# Fitting a minibinder to a glyoxalase-like protein

An exposed sheet poses an awkward chemical problem: a binder must cover its aromatic side chains while accommodating the charged and polar groups around them. Here that surface belongs to a glyoxalase-like domain-containing protein from Micromonospora, and the partner is a 94-residue minibinder. All structures and outcomes below are model predictions, not experimental measurements.

Target sequence: MDEQITPILRTDNAEAAVAWYGRLGFTKDWEHRFEPDLPLFVSISRGPMRIFLSEHKGDARPDTLLYLSVHDIDAVAAEFGLSVQQAPWGPEIEVRDPDGNRLRLGATQS

Starting binder: SPNHLSDKELRALAKEYIKSGKAKVEVLQDGDYVVTVKLKDESKKLGFFYDKKGNYLAMSYAGFLAEEVDPEDVALAKAVADKAAAIKLEELAQ

Modelled complex:
């Protein structure tokens, strides 16, 4: 079994968040409610990248920062109407999800 | 403390929790699964998520804060959940 990391991000509206992460190429794997009137817990993925989205107050705090190394930084920049910034460590953009979580994307180009 | 229970004792406890409804195993849409375990205060439960190969992925407090629960109750719930997950994985392999 390979080691892995799976971030858990806070969302107040998992359905809206799933739609937003779809713009980054993530798809929903499943959703779960522990009881019919309790908040959602959701898994989304893009290739080997998995993120959990939780509406539960005890799981995650808002305003989390993630760094994603991606192959499609130019396509993402175009999707969000952003210019790719040339940071000292390489090309980079930052986007905010609907809940204020920050995704900082960098290129994985060799 | 779950540290004092043998593997056999934990497995028996997990079966008892499943039978009594204190634990529930649910298969999710892509074959991942969740084990829900009621705590000593049965108004509270924890959810433990596993991938389809049985690897533990994450825990959810299911709507309450971490400081609202006794860490020893969490440790026992996790140990029970791991054995319930193992039992489920064995059943799916048959």
């Amino acid at each position: 079994m390979d080691e892995q990391i799976t971030p858990i991000l806070r969302t107040d509206n998992a359905e809206a968040a799933v739609a937003w992460y779809g713009r980054l190429g993530f798809t929903k794997d499943w959703e779960h409610r522990f009881e019919p009137d309790l908040p959602l817990f959701v898994s989304i993925s893009r290739g080997p990248m998995r993120i959990f989205l939780s509406e539960h107050k005890g799981d995650a705090r808002p305003d989390t920062l993630l760094y994603l190394s991606v192959h499609d930084i130019d396509a993402v920049a175009a999707e969000f109407g952003l210019s790719v910034q040339q940071a000292p460590w390489g090309p980079e953009i930052e986007v905010r999800d609907p809940d204020g979580n920050r995704l900082r994307l960098g290129a994985t180009q060799s | 403390s779950p540290n004092h229970l043998s593997d056999k004792e934990l497995r028996a406890l997990a079966k008892e929790y499943i039978k009594s409804g204190k634990a529930k195993v649910e298969v999710l849409q892509d074959g991942d699964y969740v084990v829900t375990v009621k705590l000593k205060d049965e108004s509270k439960k924890l959810g433990f998520f596993y991938d389809k190969k049985g690897n533990y992925l994450a825990m959810s407090y299911a709507g309450f804060l971490a400081e609202e629960v006794d860490p020893e109750d969490v440790a026992l719930a996790k140990a029970v959940a791991d054995k319930a997950a193992a039992i489920k994985l064995e059943e799916l392999a048959q």

The binder lays its strands over the target's W30, H32, F34, F41 and F52, with a loop reaching the target's H56 and K57. Each step makes replacements in the binder and is compared with the running best.

## Step 1: What does Q29->N/A58->S do?

Result: The variant underperforms in silico, so the start remains the running best.

Binder Q29, in a loop, only grazes the target, while A58 on strand 4 rests against the target's F52. Serine may be too polar beside that ring, but the variant has no reliable pose and neither replacement is tested alone.

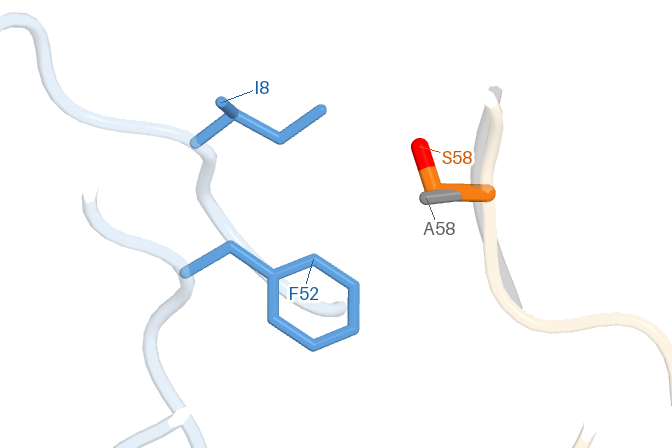
A58->S near the target's I8 and F52, with the old side chain gray, the new one orange and target residues blue. These views use one predicted model apiece and draw its polar contacts as dashes; the description keeps to bonds found in a majority of the models.

## Step 2: How does V34->L/F49->L fare?

Result: Computed binding goes down sharply.

Binder V34 on strand 2 meets the target's H32, and F49 on strand 3 spans the target's W30, H32, F34 and F41. With both leucines, the model cannot place the binder with confidence. Both sites stay hydrophobic, so shape is the likelier problem.

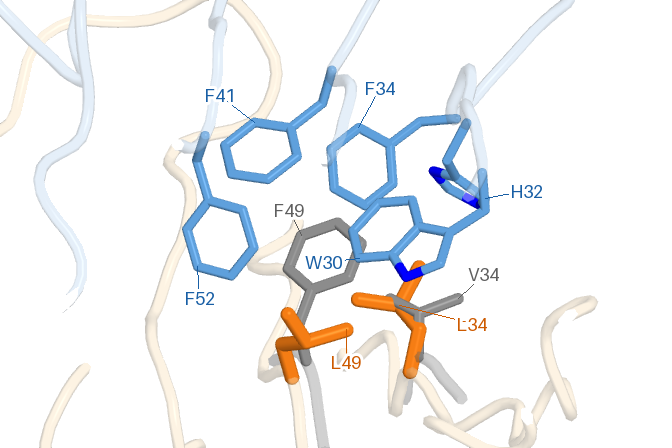
V34->L/F49->L beside the target's W30, H32, F34, F41 and F52.

## Step 3: What comes of L28->Q/V34->T?

Result: This pair is inferior by the score.

Binder L28 on strand 1 covers the target's W30 and H32, and V34 also lies against that histidine. Both replacements put polar groups where hydrocarbon met rings, which may weaken the packing, though no dependable pose confirms it.

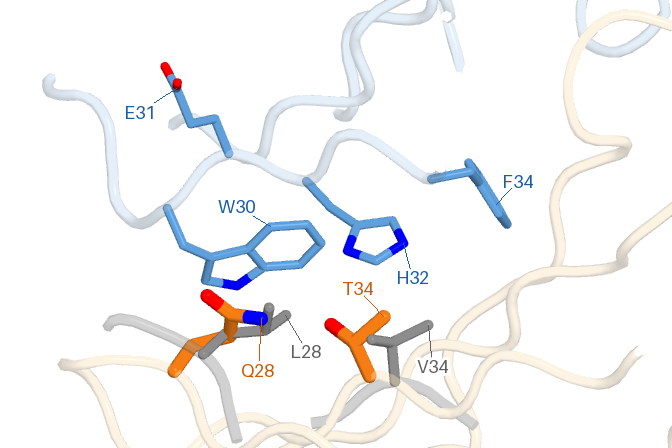
L28->Q/V34->T with the target's W30, E31, H32 and F34.

## Step 4: What happens with G47->L/F49->L?

Result: The design underperforms in silico, and its placement is uncertain.

Binder G47 on strand 3 only skims the target's F34. Leucine adds bulk there, while the other replacement removes the ring at 49. Both variants containing F49->L lose ground, which casts suspicion on it without isolating it.

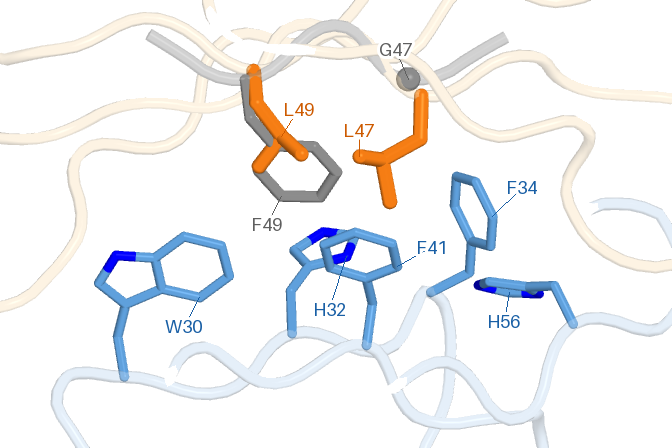
G47->L/F49->L near the target's W30, H32, F34, F41 and H56.

## Step 5: What is the effect of Y61->D/L65->I?

Result: Computed binding goes down.

Binder Y61 on strand 4 makes a backbone hydrogen bond to the target's D59, and loop residue L65 leans on the target's K57. Aspartate could repel D59, or isoleucine could fit differently. Without a trustworthy pose, the cause stays open.

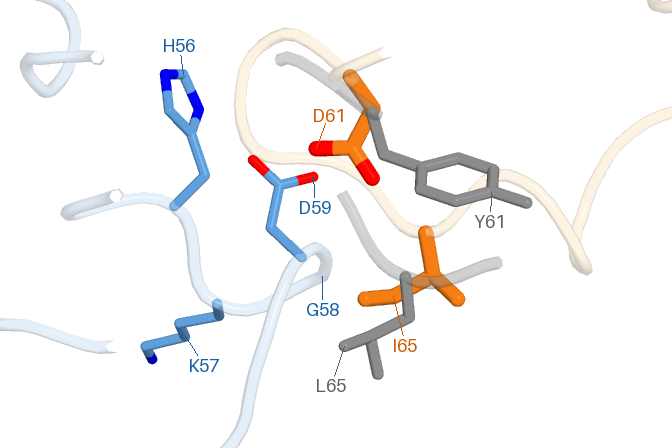
Y61->D/L65->I alongside the target's H56, K57, G58 and D59.

## Step 6: Where does E26->L/F49->Y lead?

Result: The design is about level by the score, and the start is retained.

Binder Y49 keeps the target's W30, H32 and F41, loses its F34 and adds a hydrogen bond to H32. Binder T36 and K45 pick up that phenylalanine, so gains and losses may cancel. Position 26 on strand 1 hardly reaches the target's H32 with either side chain.

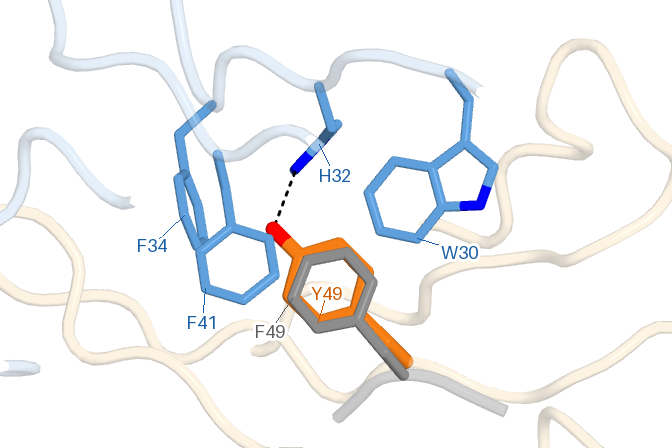
F49->Y among the target's W30, H32, F34 and F41.

## Step 7: What does Y56->L do?

Result: It outperforms the start in silico and becomes the running best.

Binder Y56, in a loop, has no persistent target contact, and leucine only brushes the target's Q4. The benefit may be indirect: binder K53 gains a salt bridge to the target's D2, and binder N55 a hydrogen bond to its backbone. The smaller side chain perhaps lets this loop settle closer.

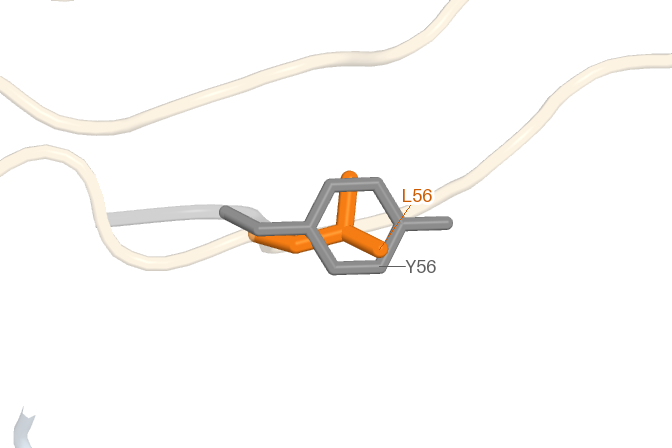
Y56->L, with no target residue close enough to be drawn.

## Step 8: How does Y61->F/A66->P fare?

Result: Computed binding goes up, and both replacements are carried forward.

Binder F61 preserves the backbone hydrogen bond to the target's D59, which needs no tyrosine hydroxyl. In the following loop, P66 lies against the target's G58, a contact alanine lacked. Proline may also stiffen the loop, but the credit belongs to the pair.

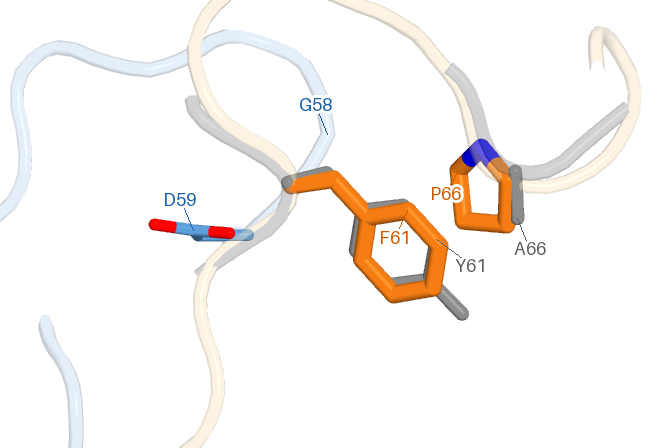
Y61->F/A66->P next to the target's G58 and D59.

## Step 9: What comes of S20->A/F49->M?

Result: Superior by the score, this variant takes over as the running best.

Binder position 20, in helix 1, stays away from the target. M49 retains the target's W30, F34 and F41 but releases its H32, which binder E26 now packs against and hydrogen-bonds to. Binder K24 also bonds to the backbone of the target's F34. Flexible methionine may fit among the rings better than branched leucine, although alanine could contribute by stabilizing the helix.

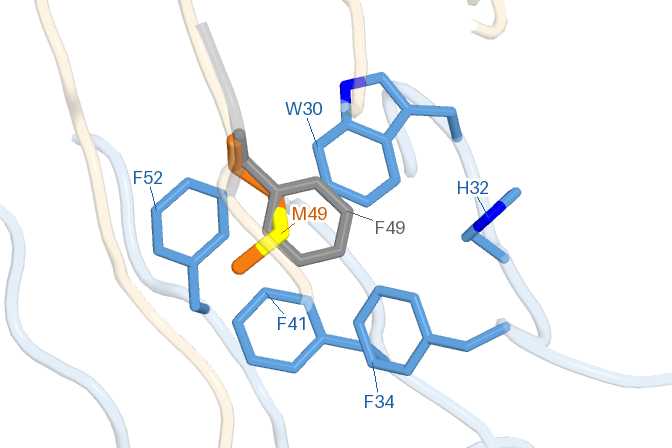
F49->M with the target's W30, H32, F34, F41 and F52.

## Step 10: What happens with L28->D/P66->R?

Result: The variant underperforms by a wide margin in silico, with no credible pose.

Both replacements put charge on nonpolar contacts: binder L28 on the target's W30 and H32, and P66 on the target's G58. Burying charge is costly, and either could be responsible. As in step 3, a polar residue at 28 accompanies a loss.

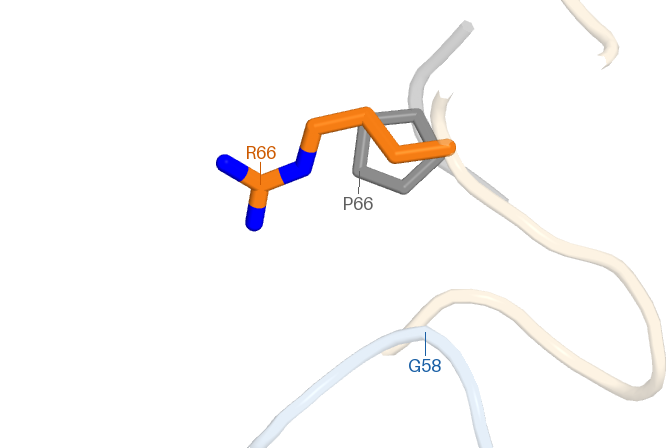
P66->R near the target's G58.

## Step 11: What is the effect of H4->D/Q29->P?

Result: Computed binding is essentially unchanged, and neither replacement is kept here.

Binder position 4, in a loop, makes no lasting target contact in either form. Proline at 29 grazes the target's W30 much as glutamine does, consistent with a peripheral position.

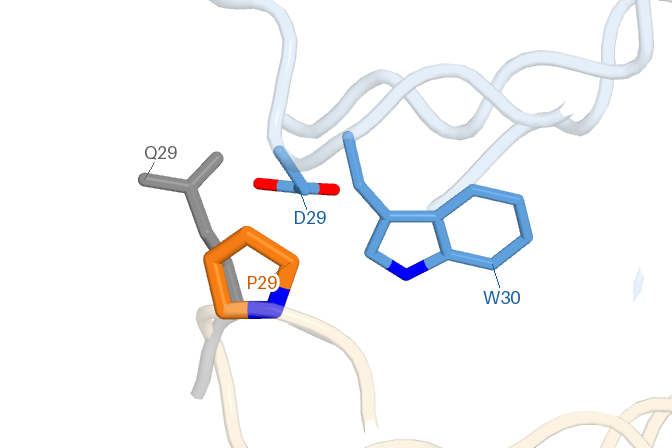
Q29->P beside the target's D29 and W30.

## Step 12: Where does Q29->P/D30->N lead?

Result: The pair outperforms the running best in silico and replaces it.

Binder D30, in a loop, sits close to the target's D29, pairing like charges. Asparagine removes that charge at a similar size and only lightly touches the target's D29, W30 and R50. Since Q29->P made little difference alongside H4->D, relieved repulsion is the likelier explanation, though D30->N is never tested alone.

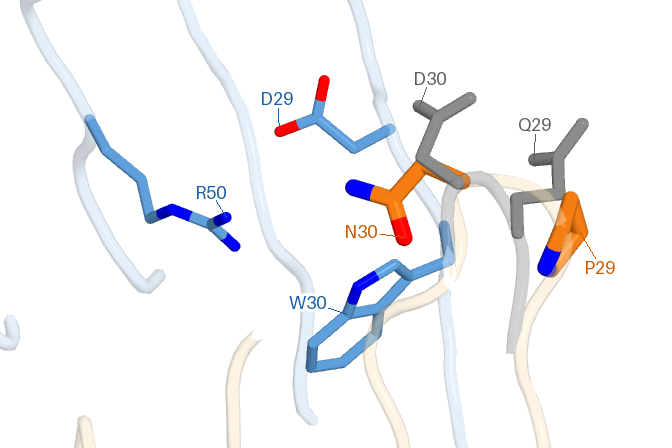
Q29->P/D30->N near the target's D29, W30 and R50.

## Step 13: What does S60->L do?

Result: Computed binding falls steeply.

Binder S60 on strand 4 fits against the target's F34 and F41 while hydrogen-bonding to its D59. Leucine keeps the ring contacts but loses the bond. Binder V34 and M49 also lose the target's F34, and binder A58 loses the target's I8, suggesting that the bulk pries the surfaces apart.

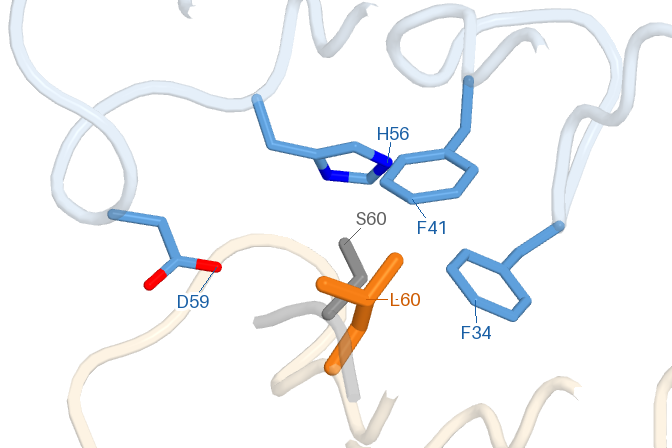
S60->L among the target's F34, F41, H56 and D59.

## Step 14: How does E26->M fare?

Result: It is inferior by the score and is dropped.

Both side chains pack against the target's H32, and binder K45 even gains a hydrogen bond to the target's backbone, so the contacts do not explain the loss. Glutamate's polarity may matter now that it engages the histidine; it hardly did when leucine was tried in step 6.

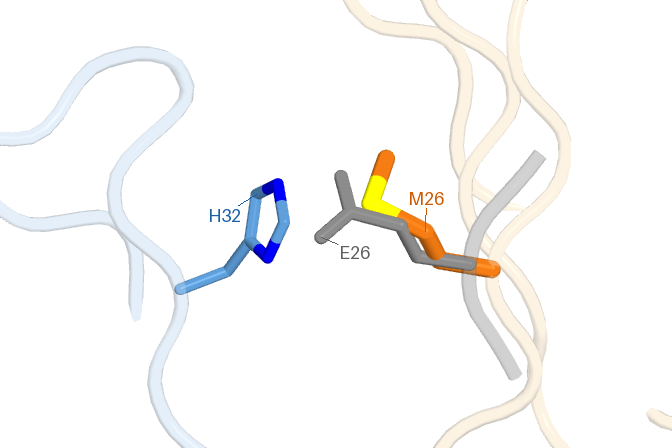
E26->M next to the target's H32.

## Step 15: What comes of L57->F?

Result: The replacement underperforms heavily in silico.

Binder L57 on strand 4 nestles against the target's Q4 and F52. Phenylalanine keeps both and also reaches the target's R50. Crowding is possible, since that arginine is the salt-bridge partner of binder D32, but the contacts show no clear cause.

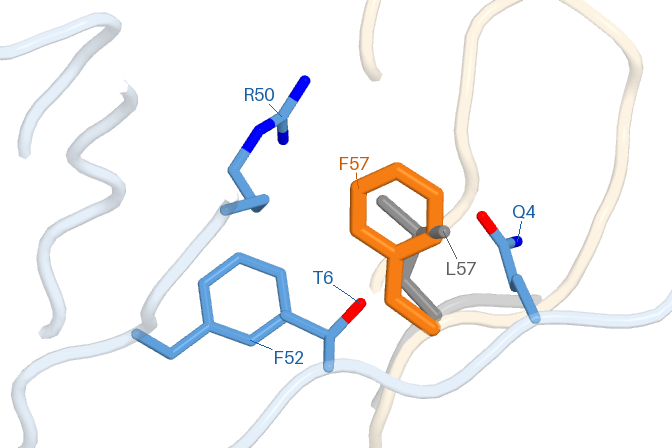
L57->F with the target's Q4, T6, R50 and F52.

## Step 16: What happens with A62->V?

Result: Computed binding goes down.

Binder A62, in the loop after strand 4, touches the target's F34. Valine also reaches the target's H56, but binder V34, M49 and S60 all lose their contact with the phenylalanine. The larger side chain seems to act as a wedge.

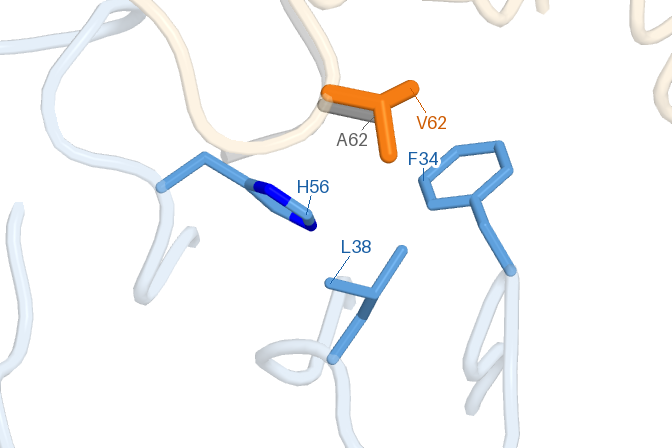
A62->V near the target's F34, L38 and H56.

## Step 17: What is the effect of P29->S/D51->R?

Result: By the score, this design is far inferior.

Binder P29 and D51, the latter on strand 3, make only glancing contacts, and the variant has no convincing pose. Arginine might repel the target's R50, or serine might loosen the loop; the original contacts cannot decide between them.

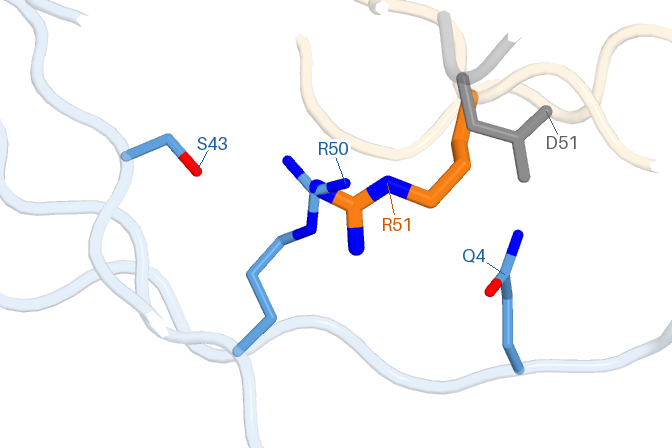
D51->R, laid onto the earlier design's pose, with the target's Q4, S43 and R50.

## Step 18: Where does A62->F/L65->I lead?

Result: Computed binding drops substantially, leaving the running best in place.

Binder F62 reaches the target's F34 and H56, as valine did, and binder S60 again loses the target's F34. I65 gives up leucine's contact with the target's K57, while binder F61 and P66 slip off the target's G58. Crowding at 62 fits step 16, but isoleucine may share the blame.

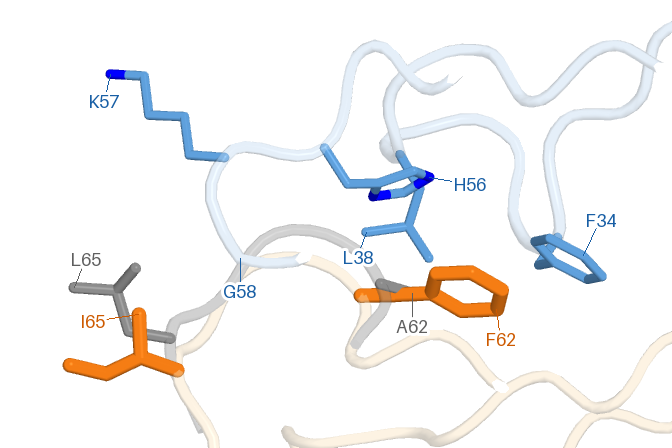
A62->F/L65->I beside the target's F34, L38, H56, K57 and G58.

## What this target wants from a binder

The overall best design comes from step 12 and carries S20->A/Q29->P/D30->N/F49->M/Y56->L/Y61->F/A66->P. It far outperforms the start in silico, with a confidently predicted interface.

Final binder: SPNHLSDKELRALAKEYIKAGKAKVEVLPNGDYVVTVKLKDESKKLGFMYDKKGNLLAMSFAGFLPEEVDPEDVALAKAVADKAAAIKLEELAQ

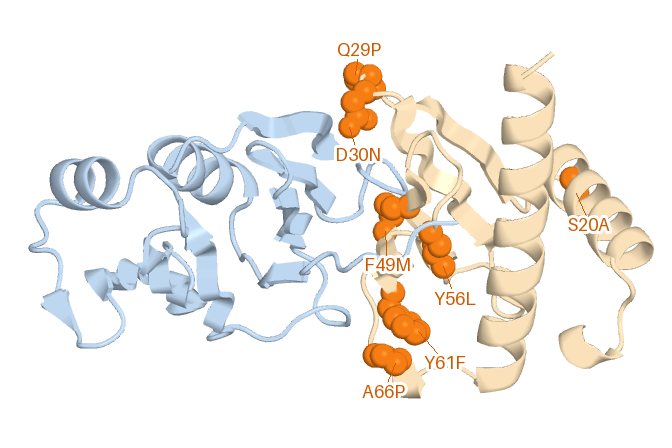
The final complex, with the target pale blue, the binder pale orange and side chains that differ from the start as orange spheres.

The predictions favor closely fitted nonpolar cover for the target's rings: binder L28 on W30, V34 on H32 and F34, M49 among W30, F34 and F41, and L57 and A58 on F52. Near the target's F34, they favor small side chains, with binder A62 leaving room and S60 also bonding to the target's D59.

Around that core, the favored design keeps polar partners: binder D32 with the target's W30 and R50, K24 with its E35, E26 with its H32 and N55 with the backbone of its D2. Binder F61 and G63 supply backbone hydrogen bonds, while L65 and P66 cover the target's K57 and G58. Leucine is preferred to tyrosine at binder position 56, and a neutral residue at 30 appears to suit the target's nearby D29.

The clearest things to avoid, according to the predictions, are extra bulk at binder positions 57, 60 and 62 and methionine at 26. Polar residues at 28, leucine at 49 and isoleucine at 65 are also suspect, though each appears only in paired replacements.